# Minibinder substitutions against a bacterial sigma-70 family sigma factor

The target is a sigma-70 family RNA polymerase sigma factor from Bacteria. Its binding site is built mostly from helices, and its chemistry is mixed: aromatic and aliphatic side chains form greasy patches, while lysines, arginines and glutamates sit close around them. A binder has to bury oily surface without stranding a charge or placing it beside a like one.

All structures and binding effects described here were computed; none were measured.

Target sequence: MEYKTDSLLVHLARAGDEDACEKLVKKYYSSIYQYCLLHIYDPYEAEDLTQEVFTRFFSNLYRYKEYGKVKNYLYTIAGNTVKNYYKKKKDIPSEELLKSEGRSKNHVEEIGVRLTIEQAVRKLPEEIRETAVLYFFQELKQREIAELLHIKLSLVKYRIGRAKELLMKELEVKNYDEI

Starting design, a 94-residue minibinder: DELFPGITLESILQIIKRAGEDHRINGPTILKLRLLKGNLRILYFLYFIPSGSDSDDDDDALFNMTPEQLETLIKMNQALESGNIEEFKKIASQ

In the starting model, the binder's first loop and helix 1 covered the target from Ala13 to Tyr62. Helix 2 ran along Ile117, Phe136 and Phe137, and the acidic start of helix 3 faced Lys141, Gln142 and Arg143. Each mutant below was built on the working design and compared with it.

## Phe4Val and Asn39Leu

Phe4, in the binder's first loop, packed on target residues Ala13, Arg14, Cys21, Phe58, Leu61 and Tyr62. Asn39, on helix 2, touched Ile117 and hydrogen-bonded to Glu118. Together the two substitutions were predicted to be tolerated, with binding about unchanged, and neither was carried forward. Val4 kept only Arg14 and Tyr62, while Leu39 gave up the hydrogen bond and packed on Ile117, Glu118 and Phe137. Greasy contact gained at 39 may have offset what the smaller Val4 lost.

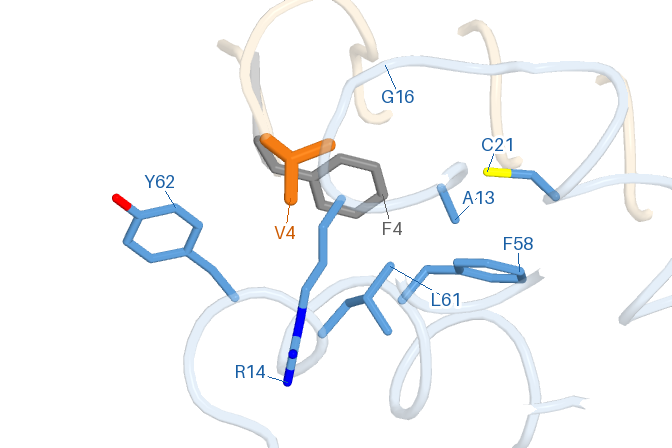
Phe4Val, with the old side chain in gray, the new one in orange and target residues, including Arg14, Phe58 and Tyr62, in blue. These views use one predicted model apiece and draw its polar contacts as dashes; the text counts only contacts that most of the models share.

## Ala19Thr, Arg41Glu and Glu81Gln

On helix 1, Ala19 packed on the target's Val25 and Tyr29. Arg41, on helix 2, reached the backbone of Tyr135 and Phe136 through hydrogen bonds and lay against Phe136 and Glu139. Glu81, on helix 4, sat near Glu118, a like charge. This mutant was predicted to diminish binding, so the working design stayed as it was. Thr19 kept its neighbors and added Lys26, and Gln81 no longer faced a like charge. Glu41, however, pointed its negative charge toward Glu139, and that repulsion is a likely contributor.

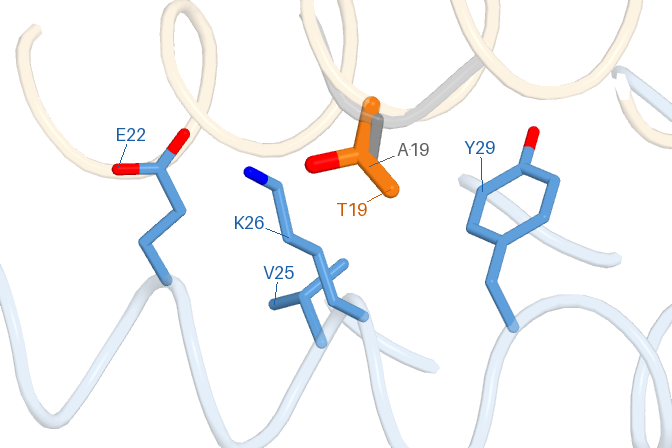
Ala19Thr beside the target's Glu22, Val25, Lys26 and Tyr29.

## Gly20Ala, Phe45Val and Asp58Glu

Gly20, on helix 1, only grazed the target. Phe45, on helix 2, packed on Phe136, Ile160 and Lys164. Asp58, on helix 3, contacted Lys141 and formed a salt bridge with Arg143. The trio was predicted to be tolerated, but it brought no clear gain and was not kept. Ala20 now packed on Tyr29, and Val45 lost Ile160. Glu58 switched partners, hydrogen-bonding to Tyr135 and pairing with Lys164. Keeping an acid matched to a base probably helped to hold the balance.

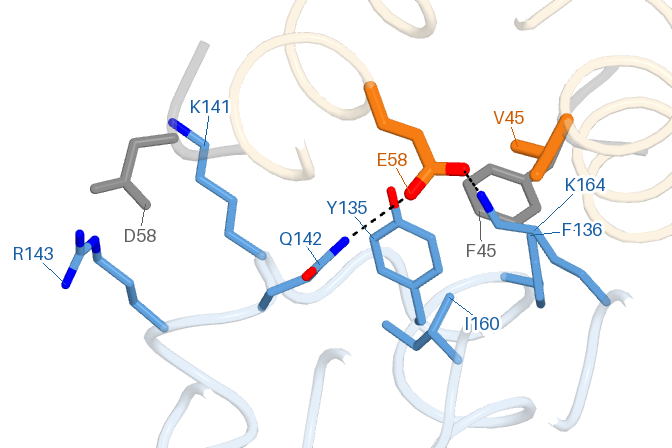
Phe45Val and Asp58Glu, with target residues including Tyr135, Phe136, Arg143 and Lys164.

## Ile15Leu, Arg34Tyr and Ile42Phe

Ile15, on helix 1, packed on the target's Glu18, Cys21, Glu22 and Val25. On helix 2, Arg34 packed on Ser30 and Ser31 and hydrogen-bonded to Gln34 and Gln138, while Ile42 filled a greasy patch of Ile117, Phe136 and Phe137. The combination was predicted to destabilize the complex strongly, and it was dropped. Leu15 kept only Cys21 and Glu22. Tyr34 still lay on the two serines but lost its hydrogen bonds, and Phe42 exchanged Phe137 for Leu167. The missing polar links at 34 may have mattered, though the three changes cannot be separated.

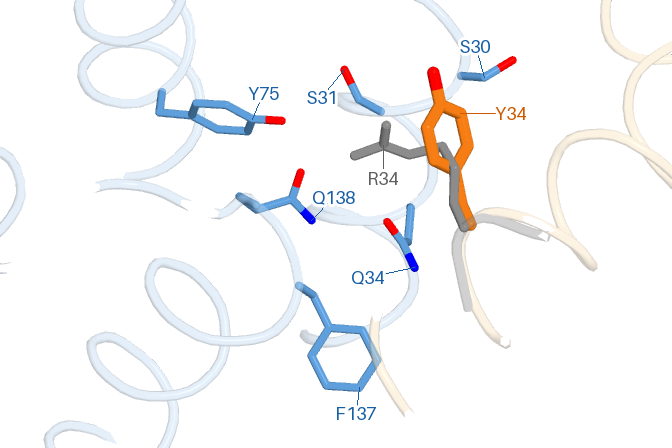
Arg34Tyr near the target's Ser30, Ser31, Gln34, Phe137 and Gln138.

## His23Glu and Lys89Arg

His23, in the loop after helix 1, packed on the target's Tyr29, Ser30 and Tyr33 and hydrogen-bonded to Ser30. Lys89, on helix 5, packed on Tyr176. This pair was predicted to be advantageous, by a plain margin, and both substitutions entered the working design. Surprisingly, Glu23 made no steady contact with the target, and Arg89 moved to Asn175. Elsewhere, the binder's Leu13 gained Gln51, and Ile16 gained Val25 and Tyr29. The local contacts do not explain the improvement, nor do they show which substitution was responsible.

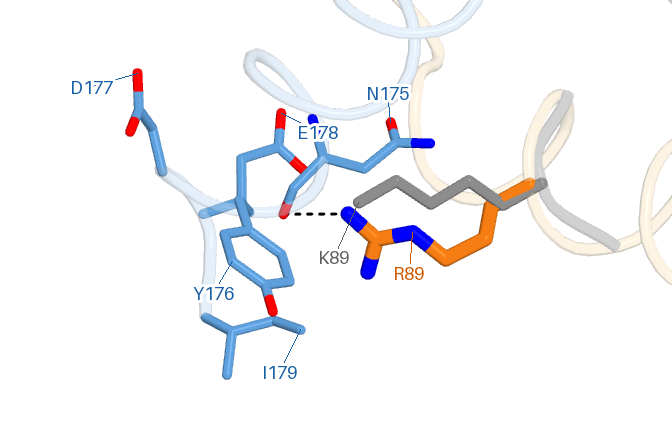
Lys89Arg at the end of the target chain, near Asn175 and Tyr176.

## Ile12Leu, Leu31Gln and Asp59Glu

Ile12, on helix 1, packed on the target's Cys21 and Phe58, and Leu31, on helix 2, on Tyr33. Asp59, on helix 3, touched Lys141 and hydrogen-bonded to the backbone of Gln142. Predicted binding was essentially unchanged, so these substitutions were tolerated but not adopted. Leu12 kept Phe58 and lost Cys21, Gln31 stayed on Tyr33, and Glu59 formed a salt bridge with Lys141. Each new side chain broadly preserved the character of its contact, which may be why little changed.

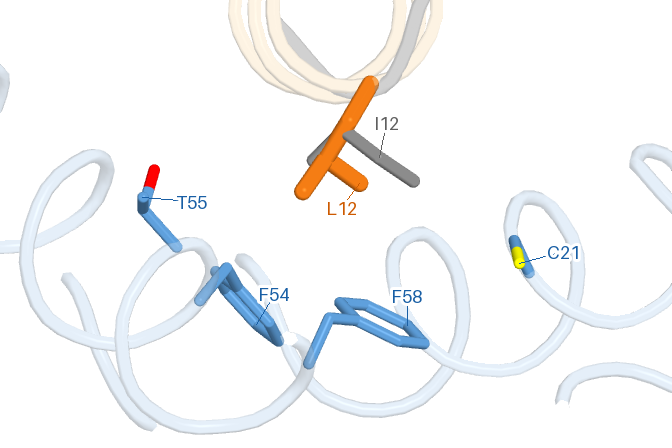
Ile12Leu beside the target's Cys21, Phe54, Thr55 and Phe58.

## Gly20Ala, Asn39Met and Phe45Ile

Gly20 brushed the target's Tyr29. Asn39 packed on Ile117 and hydrogen-bonded to Glu118, and Phe45 again covered Phe136, Ile160 and Lys164. The mutant was predicted to be damaging, and the working design did not change. Ala20 packed on Tyr29 and Glu47, Met39 replaced its hydrogen bond with contact to Phe137, and Ile45 lost Ile160. Val45 had lost the same contact in a tolerated mutant, so that loss alone is not a sufficient explanation. The contacts leave the cause open.

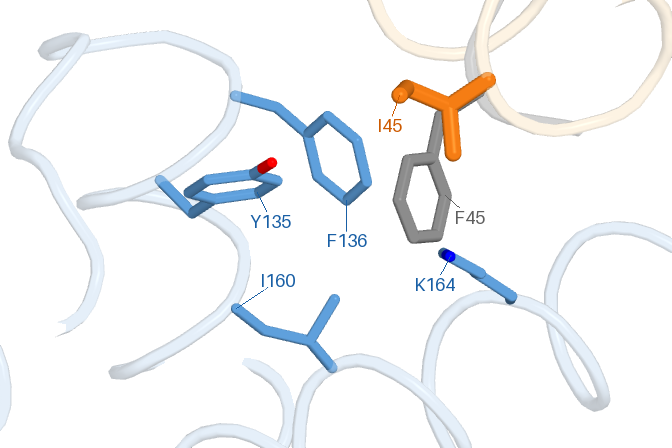
Phe45Ile beside the target's Tyr135, Phe136, Ile160 and Lys164.

## Asn39Ser, Ser55Ala and Asp58Glu

Asn39 still held Ile117 and Glu118. At the start of helix 3, Ser55 made a backbone hydrogen bond to the target's Lys157, while Asp58 had no steady partner in the working design. The three substitutions were predicted to boost binding, again by a plain margin, and all were carried forward. Ser39 kept Ile117 alone, and Ala55 packed on Gln142. Glu58 hydrogen-bonded to Gln142 and formed a salt bridge with Lys157. That new charge pairing is a plausible contributor, but no variant isolated it.

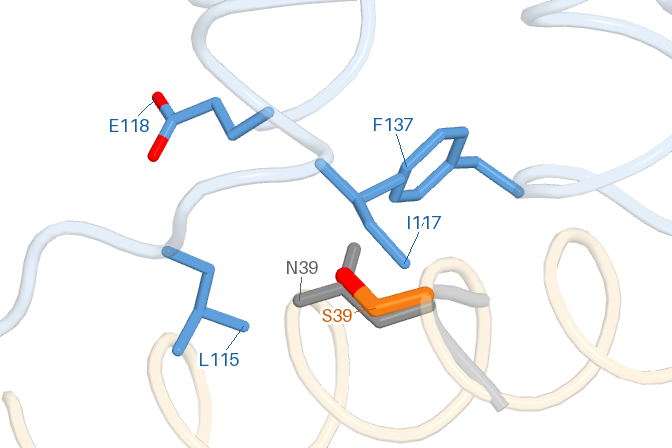
Asn39Ser near the target's Leu115, Ile117, Glu118 and Phe137.

## Asn26Ile and Asp59Val

Asn26, in the loop before helix 2, packed on the target's Tyr29 and Tyr33. Asp59 hydrogen-bonded to Tyr135 and Gln142 and packed on Lys141 and Gln142. Replacing both was predicted to be severely damaging, and neither change was kept. Ile26 and Val59 each ended without a steady target contact. Valine's side chain cannot form hydrogen bonds, so the lost polar network around 59 probably contributed, alongside the lost tyrosine contacts at 26.

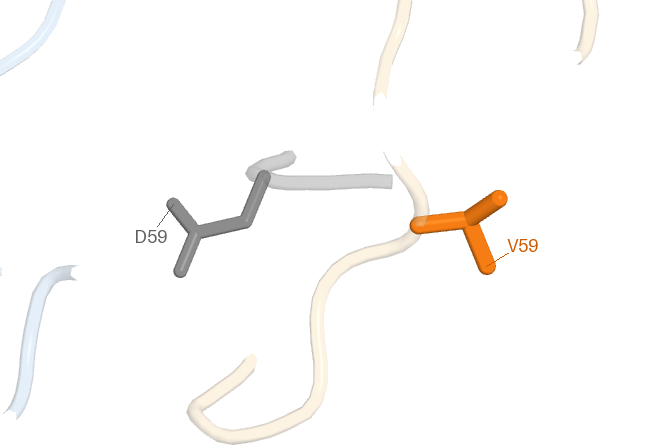
Asp59Val, with the old binder laid onto the new pose; no target residue lies close enough to be drawn.

## Ile7Glu, Ser39Leu and Leu46Phe

Ile7, in the first loop, packed on the target's Gly16, Glu18 and Cys21. On helix 2, Ser39 touched Ile117, and Leu46 lay on Lys164, Leu167 and Met168. This mutant was predicted to be tolerated, roughly matching the working design, which was retained. Glu7 sat near the like charge of Glu18 yet hydrogen-bonded to that residue's backbone. Leu39 still packed on Ile117, and Phe46 lost only Leu167. The new hydrogen bond may have compensated for the repulsion at 7.

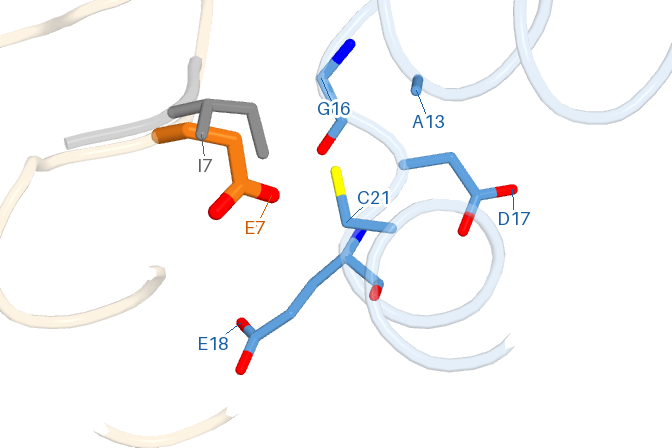
Ile7Glu near the target's Ala13, Gly16, Glu18 and Cys21.

## Ile15His, Asn26Met and Ile85Ser

Ile15 packed on the target's Glu18, Cys21, Glu22 and Val25, Asn26 on Tyr29 and Tyr33, and Ile85, on helix 5, on Asn175. Together the substitutions were predicted to destabilize the complex, and they were discarded. His15 hydrogen-bonded to Glu18 and touched Glu22 but left Cys21 and Val25. Met26 and Ser85 made no steady target contact. Exchanging oily packing for a more polar side chain at 15 is one likely cost among several.

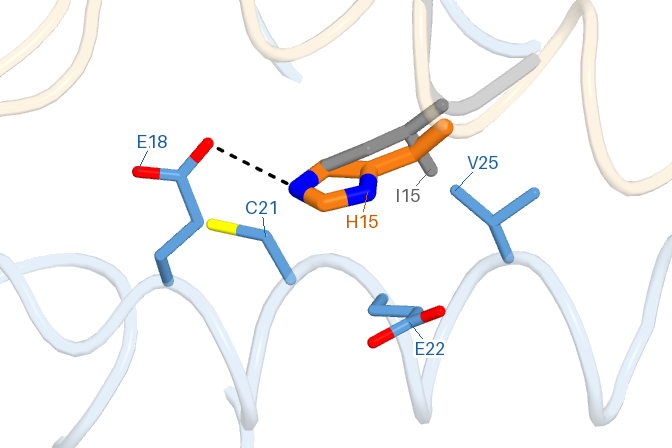
Ile15His beside the target's Glu18, Cys21, Glu22 and Val25.

## Leu3Gln, Phe45Trp and Ala55Val

Leu3, near the start of the binder, packed on the target's Phe58. Phe45 covered Tyr135, Phe136, Ile160 and Lys164, and Ala55 lay on Gln142. The mutant was predicted to diminish binding, leaving the working design in place. Gln3 merely grazed Ser59, Trp45 lost Tyr135, and Val55 had only glancing contacts. Glu58 also lost both of its partners. The polar Gln3 is a poorer match for greasy Phe58, which may be part of the cost.

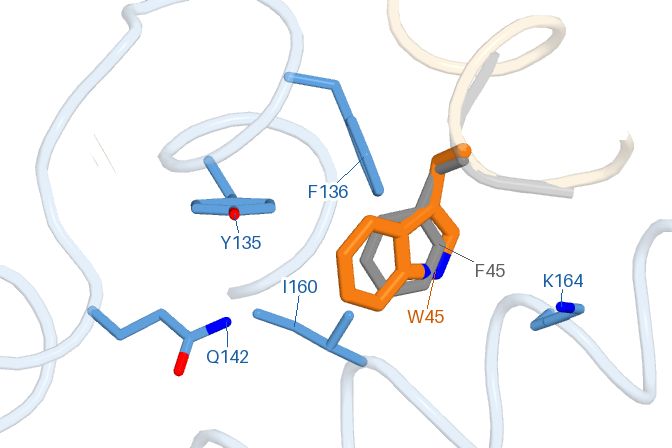
Phe45Trp among the target's Tyr135, Phe136, Ile160 and Lys164.

## Ile16Val, Lys37Glu and Glu58Gln

Ile16, on helix 1, packed on the target's Val25, Tyr29, Gln51 and Phe54. Lys37, on helix 2, paired with Glu139, and Glu58 with Lys157, while also hydrogen-bonding to Gln142. Despite two altered charges, the trio was predicted to be tolerated; it was not carried forward. Val16 kept all four neighbors, Glu37 faced the like charge of Glu139, and Gln58 retained only its hydrogen bond. Preserved greasy packing at 16 may have helped, and neither salt bridge appears indispensable.

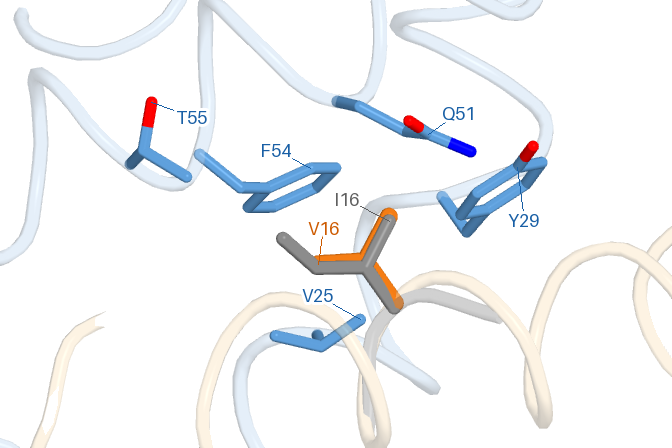
Ile16Val beside the target's Val25, Tyr29, Gln51 and Phe54.

## Leu35Tyr, Phe45Ile and Asn77Asp

Leu35, on helix 2, packed on the target's Glu118. Phe45 held Tyr135, Phe136, Ile160 and Lys164, and Asn77, on helix 4, brushed Ile117. A large loss of binding was predicted, and the mutant was rejected. Tyr35 actually gained Gln34, Leu38 and Phe137, Ile45 lost Ile160, and Asp77 stayed where Asn77 had been. The binder's Ile16 and Asn26 both lost Tyr29. These contacts do not account for so large an effect.

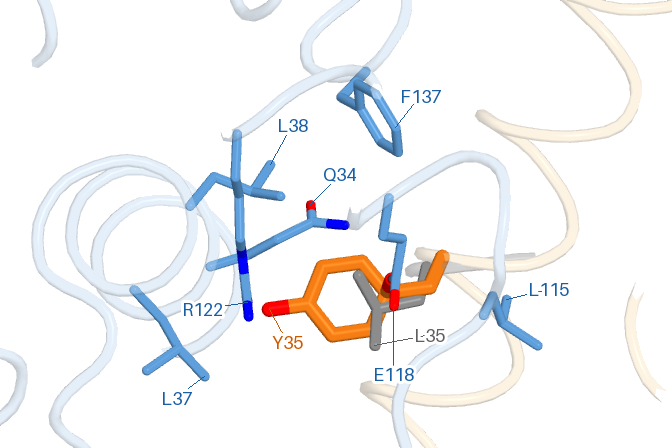
Leu35Tyr near the target's Gln34, Leu38, Glu118 and Phe137.

## Ile7Leu and Leu35Arg

Ile7 packed on the target's Gly16, Glu18 and Cys21, and Leu35 on Glu118. The double substitution was predicted to be damaging, so the working design stood. Leu7 kept all three neighbors, and Arg35 even formed a salt bridge with Glu118. The binder's Phe4 lost Ala13, however, and Ile15 lost Glu18. A charge at 35 may cost more than its new pairing returns, but the contacts do not prove it.

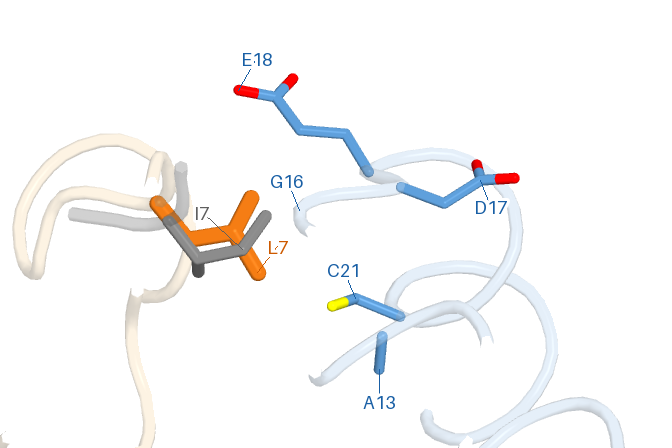
Ile7Leu beside the target's Ala13, Gly16, Glu18 and Cys21.

## The best design

The best design overall carried five substitutions: His23Glu, Asn39Ser, Ser55Ala, Asp58Glu and Lys89Arg. It was predicted to bind better than the starting design.

Final design: DELFPGITLESILQIIKRAGEDERINGPTILKLRLLKGSLRILYFLYFIPSGSDADDEDDALFNMTPEQLETLIKMNQALESGNIEEFRKIASQ

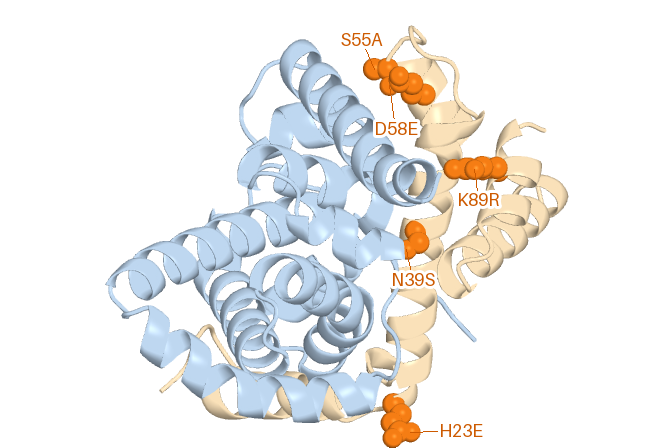
The whole final complex, with the target in pale blue, the binder in pale orange and the side chains that differ from the start as orange spheres.

## What this target wants from a binder

The predictions favor a greasy spine along helices 1 and 2. Position 15 is best left as isoleucine, since both mutants that changed it lost ground, while 12 and 16 accepted similar aliphatic side chains. Position 45 favors phenylalanine: valine was tolerated in one combination, but the mutants with isoleucine or tryptophan fared worse. Leucine is the safer choice at 35, where tyrosine and arginine both appeared in losing mutants.

Polar and charged groups belong at the edges. An acid at 59 suits Lys141 and Gln142, and valine there came with a large loss. At 58, glutamate is a good choice, though glutamine was tolerated. Arginine at 34 and 41 can reach polar groups on the target, and the mutants that replaced it did poorly. Asparagine at 26 is worth keeping against Tyr29 and Tyr33. Position 39 is more permissive, with serine in the best design and leucine tolerated twice.

What to avoid is losing oily packing on helix 1, or polar partners around Gln142. Like charges near Glu139 call for caution rather than a ban, since glutamate was tolerated at 37 but not in the mutant that placed it at 41. Because substitutions were always tested together, these remain preferences, not proven rules.